Designing an antibody Fv against a Streptomycetaceae gas vesicle protein

Target, whose residues take no prefix: MHDPASPTPNSSEPTSTVSYGVAFETVGRVIAWYSREILAERRSPAPDTARMEQLIAEHRECMQDQARLEEAGGEEMAQLNARYAARLEELGSPGA

Starting Fv, with heavy (H:) and light (L:) chains each numbered sequentially: VH: EVKLHQSGAELVNPGASVKISCKAPGYLFNEYPMEWVKQRPGHGLEWIGEIDLSNGETNYNEKFKDKATFTADTSSNTAYMQLSSLTSDDSAVYYCAKVMFQYWGQGTTVTVSS VL: DIELTQSPSSMYASLGERVTITCKASQDIYGYLNWFQQKPGKSPKTLIYHSKFLNDGVPSRFSGSGSGQDYSLIISSLEFEDMGIYYCLQDRSIPGTFGGGTKLELK

This is the structural model for those sequences.
């Protein structure tokens, strides 16, 4: 439904259409990973204070990015989705 | 602004049960355990327990293990606390909270008639 | 259970004054301490979580510090809207436990 008569000829970025729901879920999966790690640190008999603070700071950044999706245009939404999809793979990479 | 929404006030008879609901936004629902808190004037605040909404695991304050039961409905993003065998000591405001207590519900007042 | 001793139990302060409220835990809680404010008839509003992180929408005049067993909430310059009751809460150990509260009133 977008009017293609107003292209952004200066843009060199590859763009893909992603829905709000898809981007929201992608960021949400990274948030969920951090929330599991935060809970695990909370329950640890030997807490690592520096790690806990790092997890909280990164979790907070992800939540702020997810909130930005409500105001994001299509290009920002696609960029956030792509960034968080890559981050999710990084977080899951060392499976063994 | 993120909000947790609780069910309305309850006026109940001694010996009855009551079920309090707490609805969270969907992206928040599975993120952290849902915490439950009791507040009575003159008795301060007491942590009742928590439920991990991703797997159903619960942790109860020993004081409340025979009083409170936590359940959840993931399809509606709603957590529940049932209080049983009500007495006047159970008259209080009950809160849900999430994410290291960053978010609180508006509270549910339970009044057990004397 | 981890006991939290909150001080003072009540205080009067003037606008613009620096206010410090303390919370002492009966054992090390590794920074798992939250500060919240409650006004009459309202739900709690968390100001600081995990000893030092400012919650969203909370003015920067609020800060938290401390480690081990000793924690503080600081209001750098008191505003009229800061009147209410302040509580600390530890979520390190089950059961979570609360301080007794500090009632802050305008002088």
């Amino acid at each position: 439904m977008h009017d293609p008569a107003s292209p952004t000829p200066n843009s060199s970025e590859p763009t893909s259409t992603v829905s709000y729901g898809v981007a929201f879920e992608t960021v949400g999966r990274v948030i969920a990973w951090y929330s599991r790690e935060i809970l695990a640190e909370r329950r640890s008999p030997a807490p690592d204070t520096a790690r806990m603070e790092q997890l909280i700071a990164e979790h907070r950044e992800c939540m702020q990015d997810q909130a930005r999706l409500e105001e994001a245009g299509g290009e920002e939404m696609a960029q956030l989705n792509a960034r968080y999809a890559a981050r999710l793979e990084e977080l899951g990479s060392p499976g063994a | 602004e993120v909000k947790l929404h609780q069910s309305g006030a309850e006026l109940v008879n001694p010996g009855a049960s009551v079920k309090i609901s707490c609805k969270a936004p969907g992206y928040l629902f599975n993120e952290y355990p849902m915490e439950w808190v009791k507040q009575r004037p003159g008795h301060g605040l007491e942590w009742i327990g928590e439920i991990d909404l991703s797997n159903g695991e619960t942790n109860y304050n020993e004081k409340f293990k025979d009083k409170a039961t936590f359940t959840a409905d993931t399809s509606s993003n709603t957590a529940y606390m049932q209080l049983s065998s009500l007495t006047s000591d159970d008259s209080a405001v009950y809160y849900c909270a999430k994410v290291m207590f960053q978010y609180w519900g508006q509270g549910t007042t339970v009044t057990v008639s004397s | 259970d981890i006991e939290l001793t909150q001080s003072p139990s009540s205080m009067y302060a003037s606008l613009g004054e620096r206010v410090t409220i303390t919370c002492k835990a009966s054992q090390d809680i590794y920074g798992y301490l939250n500060w919240f404010q409650q006004k009459p008839g309202k739900s709690p509003k968390t100001l600081i979580y995990h000893s030092k992180f400012l919650n969203d929408g909370v003015p920067s005049r609020f800060s938290g510090s401390g480690s081990g067993q000793d924690y503080s909430l600081i209001i750098s310059s008191l505003e009229f809207e800061d009147m209410g009751i302040y509580y600390c809460l530890q979520d390190r150990s089950i059961p979570g436990t609360f301080g007794g509260g500090t009632k802050l009133e305008l002088k």

All structures and binding effects here are model predictions, and experiments might show something different.

1. All told, the H:E31A mutant was predicted to bind the target about as strongly as the starting design. In CDR-H1, the glutamate had rested against I31 and hydrogen-bonded to H59, whereas alanine touched only A32. H:D52 gained a salt bridge to R43, and L:Y49 lost its hydrogen bond to R60. The glutamate's contacts appeared dispensable, and the starting design was kept.

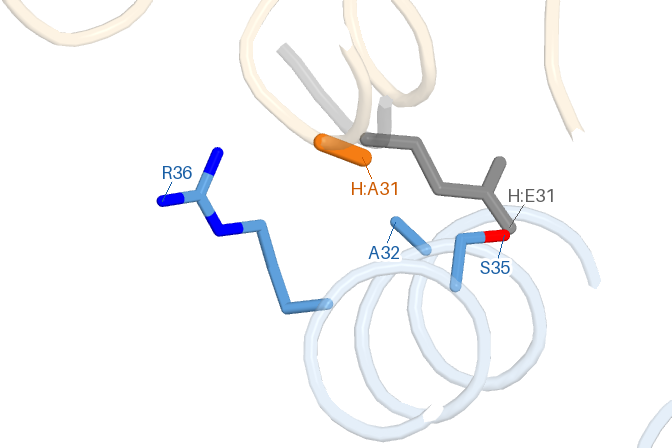
H:E31A near A32, S35 and R36, with the old binder laid onto the new pose; in the close-ups, old side chains are gray, new ones orange and target residues blue. Dashes in these pictures mark polar contacts in a single prediction; a bond that most other predictions lack is treated as absent in the text.

2. With H:Y32E in place, the target was modelled as engaged about as well as before. This CDR-H1 tyrosine had leaned on the helical residue S35. Glutamate kept that contact and added a hydrogen bond, while L:D91 gained a salt bridge to R42. New polar bonds must repay the cost of shedding water, which may explain why they brought no advantage. The mutation was not kept.

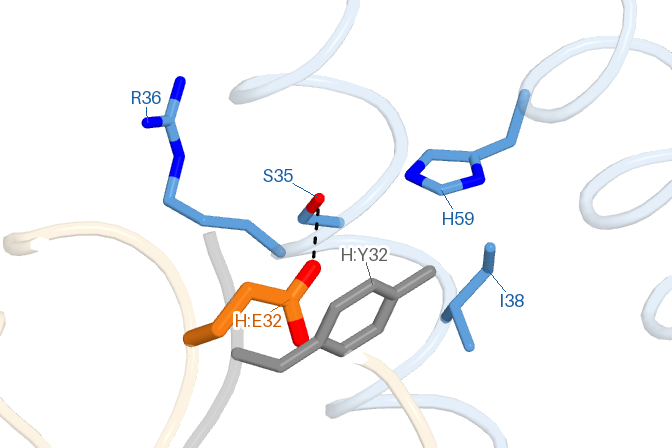
H:Y32E with S35, R36, I38 and H59.

3. When L:Y32K was introduced, predicted binding was greatly weakened. This CDR-L1 tyrosine had lain against R42 and M52 and hydrogen-bonded to the backbone of E41 and R42. The mutant could not be placed reliably on the target, so its contacts were unknown. Plausibly, lysine removed a broad packing surface and put a positive charge beside an arginine. Tyrosine stayed.

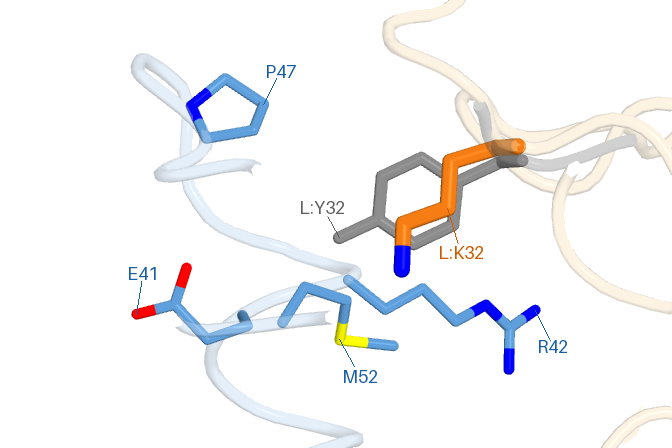
L:Y32K laid onto the earlier design's pose, with E41, R42, P47 and M52.

4. In comparison to the best design so far, the binder carrying H:S54G + L:R92K + L:G96W showed a large loss of predicted affinity. Glycine gave up the CDR-H2 serine's hydrogen bond to R36. In CDR-L3, lysine touched P47 but lacked the arginine's hydrogen bonds to the backbone of R42 and S44, and the bulky tryptophan pressed against R42. The H:D52 salt bridge to R36 and the H:M100 contact with I56 also disappeared. The damage could not be assigned to any one mutation, and all were dropped.

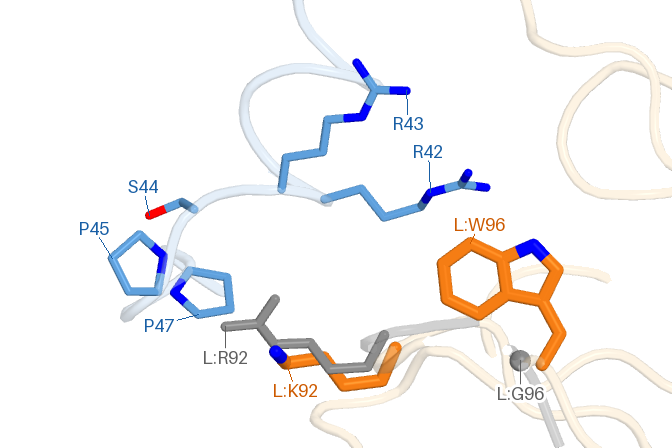
L:R92K + L:G96W with R42, R43, S44, P45 and P47.

5. Against the target, the L:H50R mutant was predicted to perform worse than the best design so far. Arginine in this CDR-L2 position touched M52 and I56, just as histidine had. L:Y49 lost its bond to R60, but that had also happened harmlessly in mutant 1, so the contacts did not explain the decline. A compact ring may suit this nonpolar patch better than a long, charged chain. Histidine was retained.

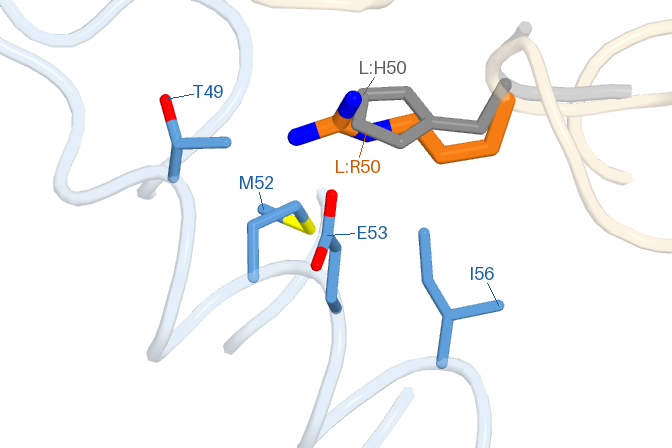
L:H50R with T49, M52, E53 and I56.

6. Note that L:Y30V + L:F53L + L:D91E was expected to weaken the complex. Valine in CDR-L1 no longer reached P47, and leucine in CDR-L2 kept the phenylalanine's contact with I56 but not with E53. Glutamate in CDR-L3 preserved the backbone hydrogen bond to R42 and also lay against that residue. Replacing aromatic rings with smaller side chains probably cost useful surface, although the mutations were not tested separately. None was kept.

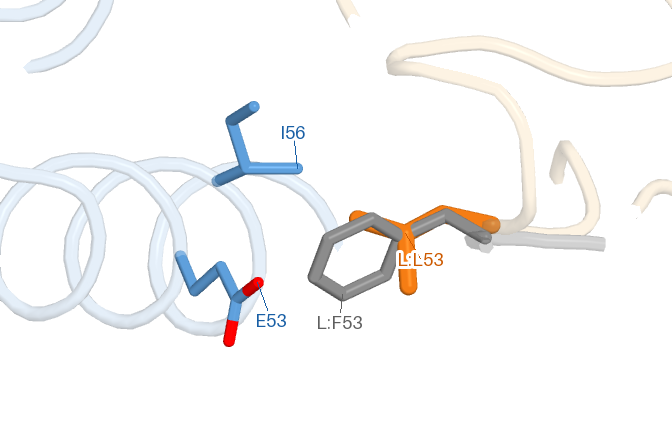
L:F53L with E53 and I56.

7. All told, the H:E31I + L:Y30L + L:H50I mutant was predicted to bind much more weakly. H:I31 touched A32 in place of I31 and H59, L:L30 still reached P47, and L:I50 held I56 but lost M52. The binder shifted on the target, separating H:M100 from I56 and breaking the L:Y32 bond to the E41 backbone. Adding aliphatic side chains evidently did not ensure a good fit, and the set was discarded.

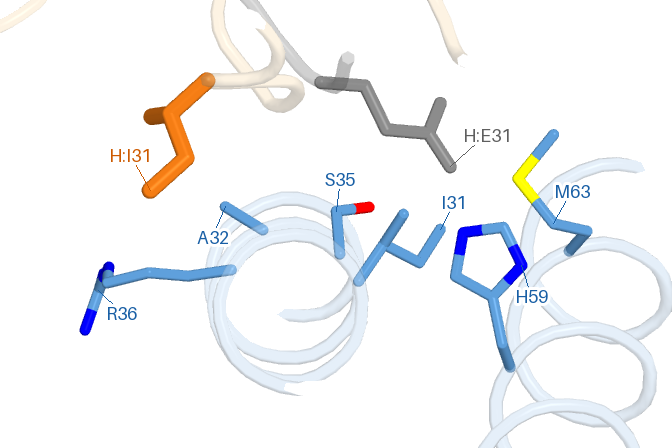
H:E31I with I31, A32, S35, R36, H59 and M63.

8. With H:Y27F + H:N30F + H:Y32S in place, the target was modelled as engaged about as well as by the best design so far. H:F27 kept the tyrosine's contact with F24 but lost Q66. H:F30 only grazed R36, as the asparagine had, and H:S32 made no lasting contact. This stretch of CDR-H1 seemed tolerant, unless opposing effects cancelled. The starting design remained in use.

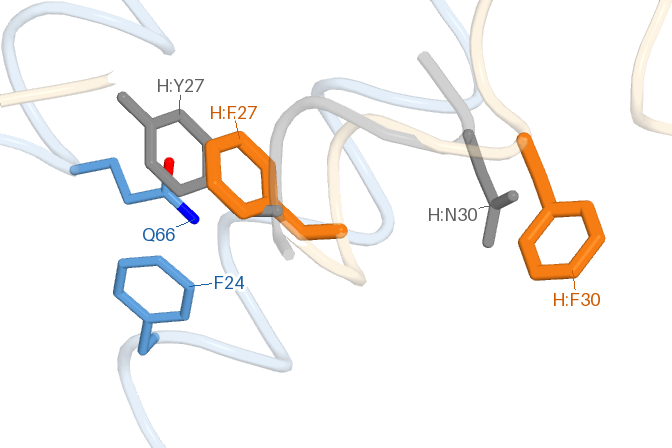
H:Y27F + H:N30F with F24 and Q66.

9. When H:E31V was introduced, predicted binding was left essentially unchanged. Valine sat against A32 and R36, replacing the glutamate's contacts with I31 and H59. Together with the alanine result, this suggested that the position needed neither a charge nor a hydrogen bond, and gained little from a small hydrophobic group. The mutation was not carried forward.

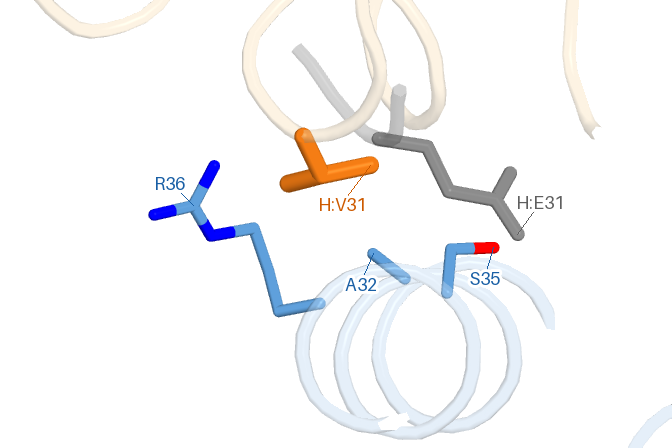
H:E31V with A32, S35 and R36, the old binder laid onto the new pose.

10. In comparison to the best design so far, the binder carrying H:Y32H + H:Y103D + L:F53Y showed no real change in predicted affinity. Histidine left S35 and merely brushed R42, and aspartate in CDR-H3 gave up the contact with M63. L:Y53 stayed on I56, reached R60 and hydrogen-bonded to E53. Elsewhere, H:F101 met I38 and L:D91 paired with R42, while L:Y49 left I56. Gains and losses may have balanced, and nothing was adopted.

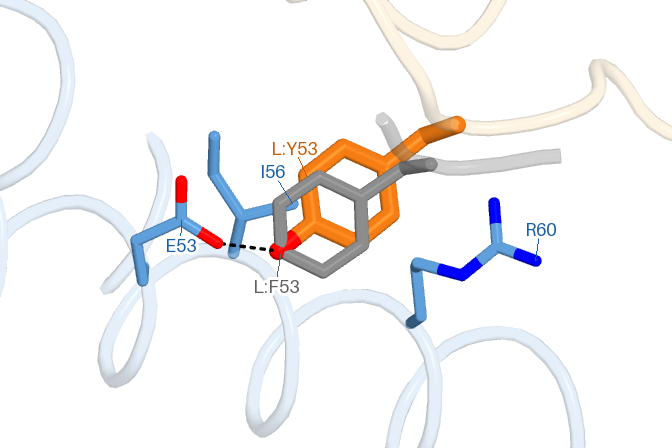
L:F53Y with E53, I56 and R60.

11. Against the target, the H:D52E mutant was predicted to perform on par with the best design so far. The CDR-H2 aspartate had formed a salt bridge with R36, and the longer glutamate paired with R43 instead. With both arginines in reach, one ion pair apparently substituted for the other. Aspartate stayed.

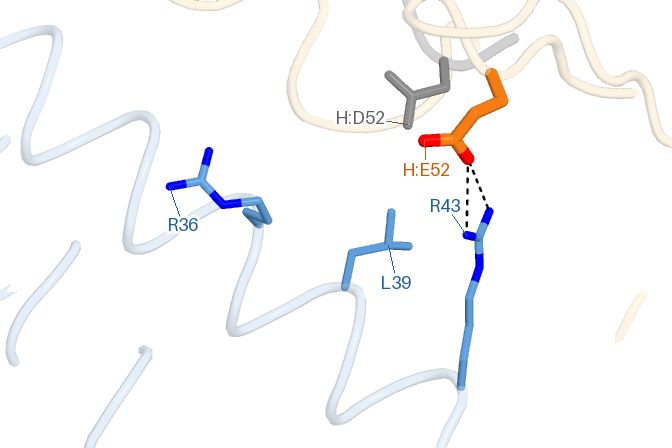
H:D52E with R36, L39 and R43.

12. Note that L:Y32F was expected to strengthen the complex. Removing the hydroxyl sacrificed the hydrogen bonds to the backbone of E41 and R42, but the ring stayed against R42 and M52 and now reached P47. L:R92 added a hydrogen bond to the P45 backbone, and L:F53 met A57. Given the lysine result, the ring seemed to be what mattered, and it may have settled closer to the target's loop without its hydroxyl. This mutant became the best design so far.

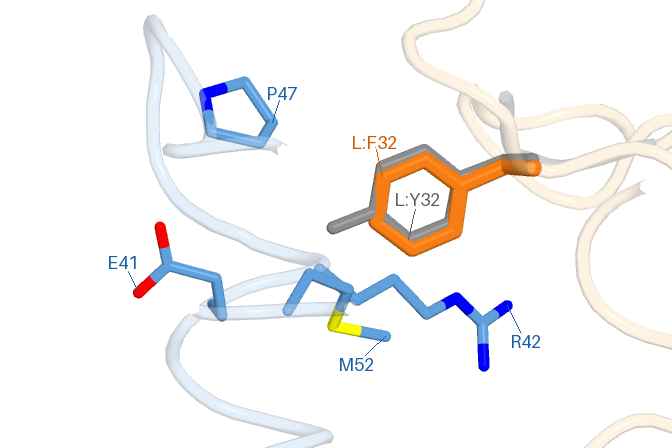
L:Y32F with E41, R42, P47 and M52.

13. All told, the L:H50I mutant, built on the L:Y32F design, was predicted to bind more weakly than its parent. Isoleucine touched M52 and I56 as histidine had, while L:F53 lost A57 and L:D91 gained a salt bridge to R42. These small shifts offered no clear explanation. Since both charged arginine and hydrophobic isoleucine fell short, the flat shape of histidine may have been what suited the site. The mutation was dropped.

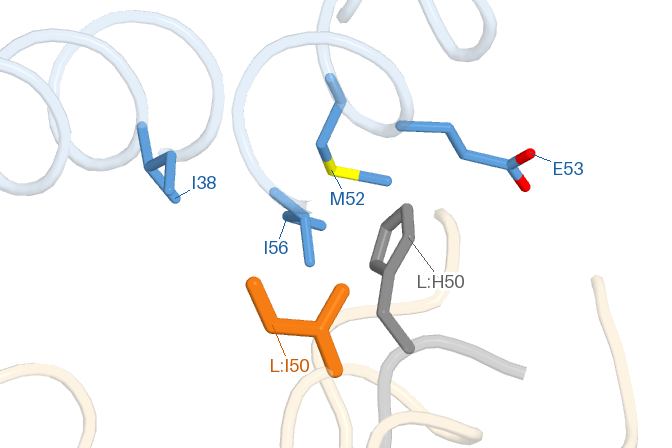
L:H50I with I38, M52, E53 and I56.

14. With H:Y32H + L:Y30S + L:H50V in place, the target was modelled as engaged far worse than by the best design so far. H:H32 still touched S35, but serine lost P47, and valine kept I56 without M52. H:M100 left I56, and R42 exchanged its salt bridges to H:E35 and H:E50 for one to L:D91. Because H:Y32H had appeared in a neutral mutant, the smaller light-chain residues were the likelier cause, though this was not isolated. The set was rejected.

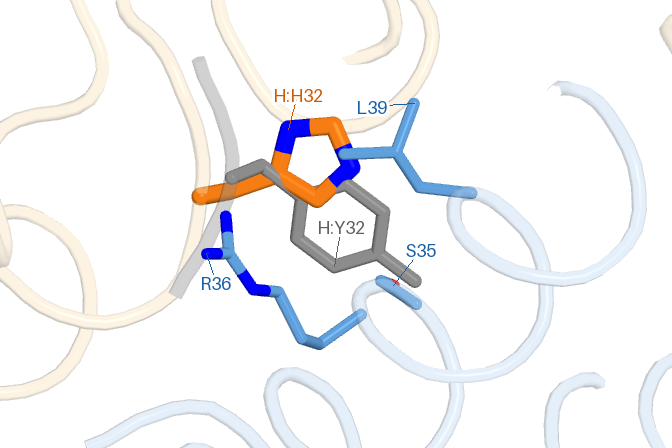
H:Y32H with S35, R36 and L39, the old binder laid onto the new pose.

15. When H:Y32F + H:V99Q + H:M100F was introduced into the L:Y32F design, predicted binding was improved. Where tyrosine had touched only S35, H:F32 also reached I38, L39 and H59. In CDR-H3, glutamine lay against H59, which valine had only skimmed, and H:F100 took over the methionine's contacts with I38 and I56. L:Y30 gained A46, while H:P33 left L39 and both H:E35 and H:E50 lost their salt bridges to R42. Fuller coverage of the helices probably outweighed those losses, but no single mutation could be credited. All three were carried forward.

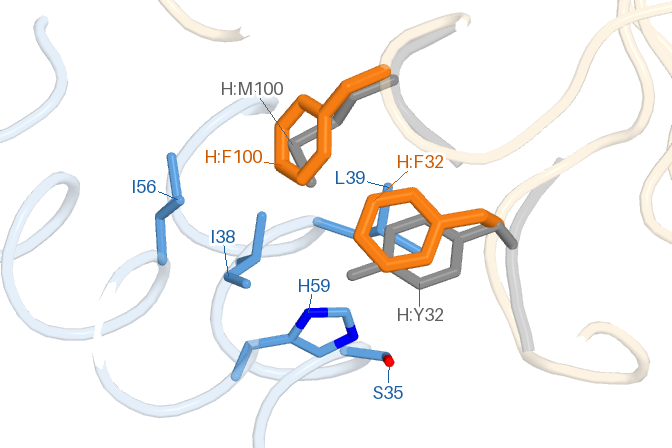
H:Y32F + H:M100F with S35, I38, L39, I56 and H59.

16. In comparison to this new best design, the binder carrying the reversion L:F32Y showed a loss of predicted affinity. Tyrosine kept R42 and M52 but lost P47, and its earlier backbone hydrogen bonds did not return. L:Y30 left A46, and L:R92 lost both its contact with P47 and its bond to the P45 backbone. This mirrored mutant 12, supporting the idea that the hydroxyl hindered a close fit to the loop. Phenylalanine was retained.

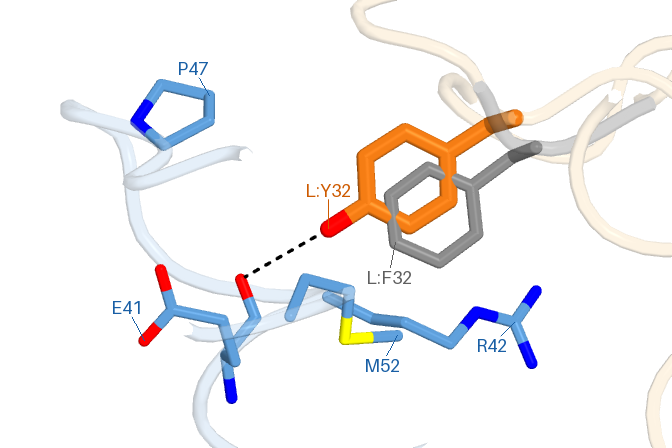
L:F32Y with E41, R42, P47 and M52.

The best design overall was mutant 15, carrying H:Y32F + H:V99Q + H:M100F + L:Y32F. It had a confidently modelled interface and was predicted to bind far better than the starting Fv.

Final sequence: VH: EVKLHQSGAELVNPGASVKISCKAPGYLFNEFPMEWVKQRPGHGLEWIGEIDLSNGETNYNEKFKDKATFTADTSSNTAYMQLSSLTSDDSAVYYCAKQFFQYWGQGTTVTVSS VL: DIELTQSPSSMYASLGERVTITCKASQDIYGFLNWFQQKPGKSPKTLIYHSKFLNDGVPSRFSGSGSGQDYSLIISSLEFEDMGIYYCLQDRSIPGTFGGGTKLELK

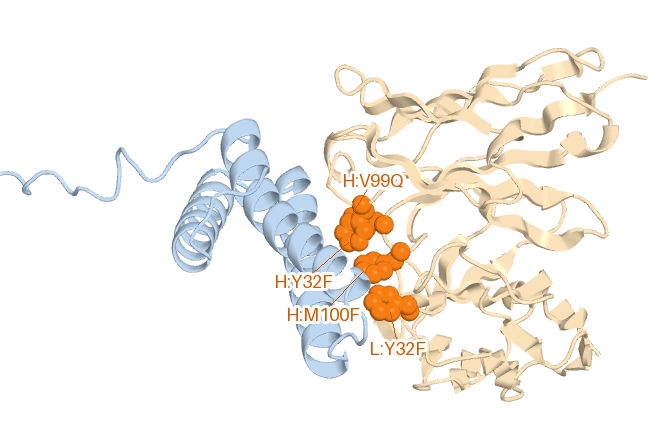
The whole final complex, with the target pale blue, the binder pale orange and side chains that differ from the start shown as orange spheres.

Overall, the predictions favored aromatic rings against the target's helices and its S44–P47 loop. The clearest preference was phenylalanine at L:32, against R42, P47 and M52. On the heavy chain, H:F32, H:Q99 and H:F100 were favored as a group, covering S35, I38, L39, I56 and H59. Histidine was preferred at L:50 beside I56. With less direct evidence, the predictions also supported aromatic residues at L:30, next to A46 and P47, and at L:53, along E53, I56 and A57.

Polar contacts completed the final model: L:R92 bonded to the backbone of R42, S44 and P45, L:D91 paired with R42, L:K52 paired with E53, and the L:L54 backbone bonded to R60. New salt bridges did not reliably raise predicted affinity, and the substitutions tried alone at H:31 and H:52 made little difference. The predictions argued against lysine or a restored hydroxyl at L:32, against arginine or a branched aliphatic residue at L:50, and against combinations that stripped rings from the light chain's contact surface.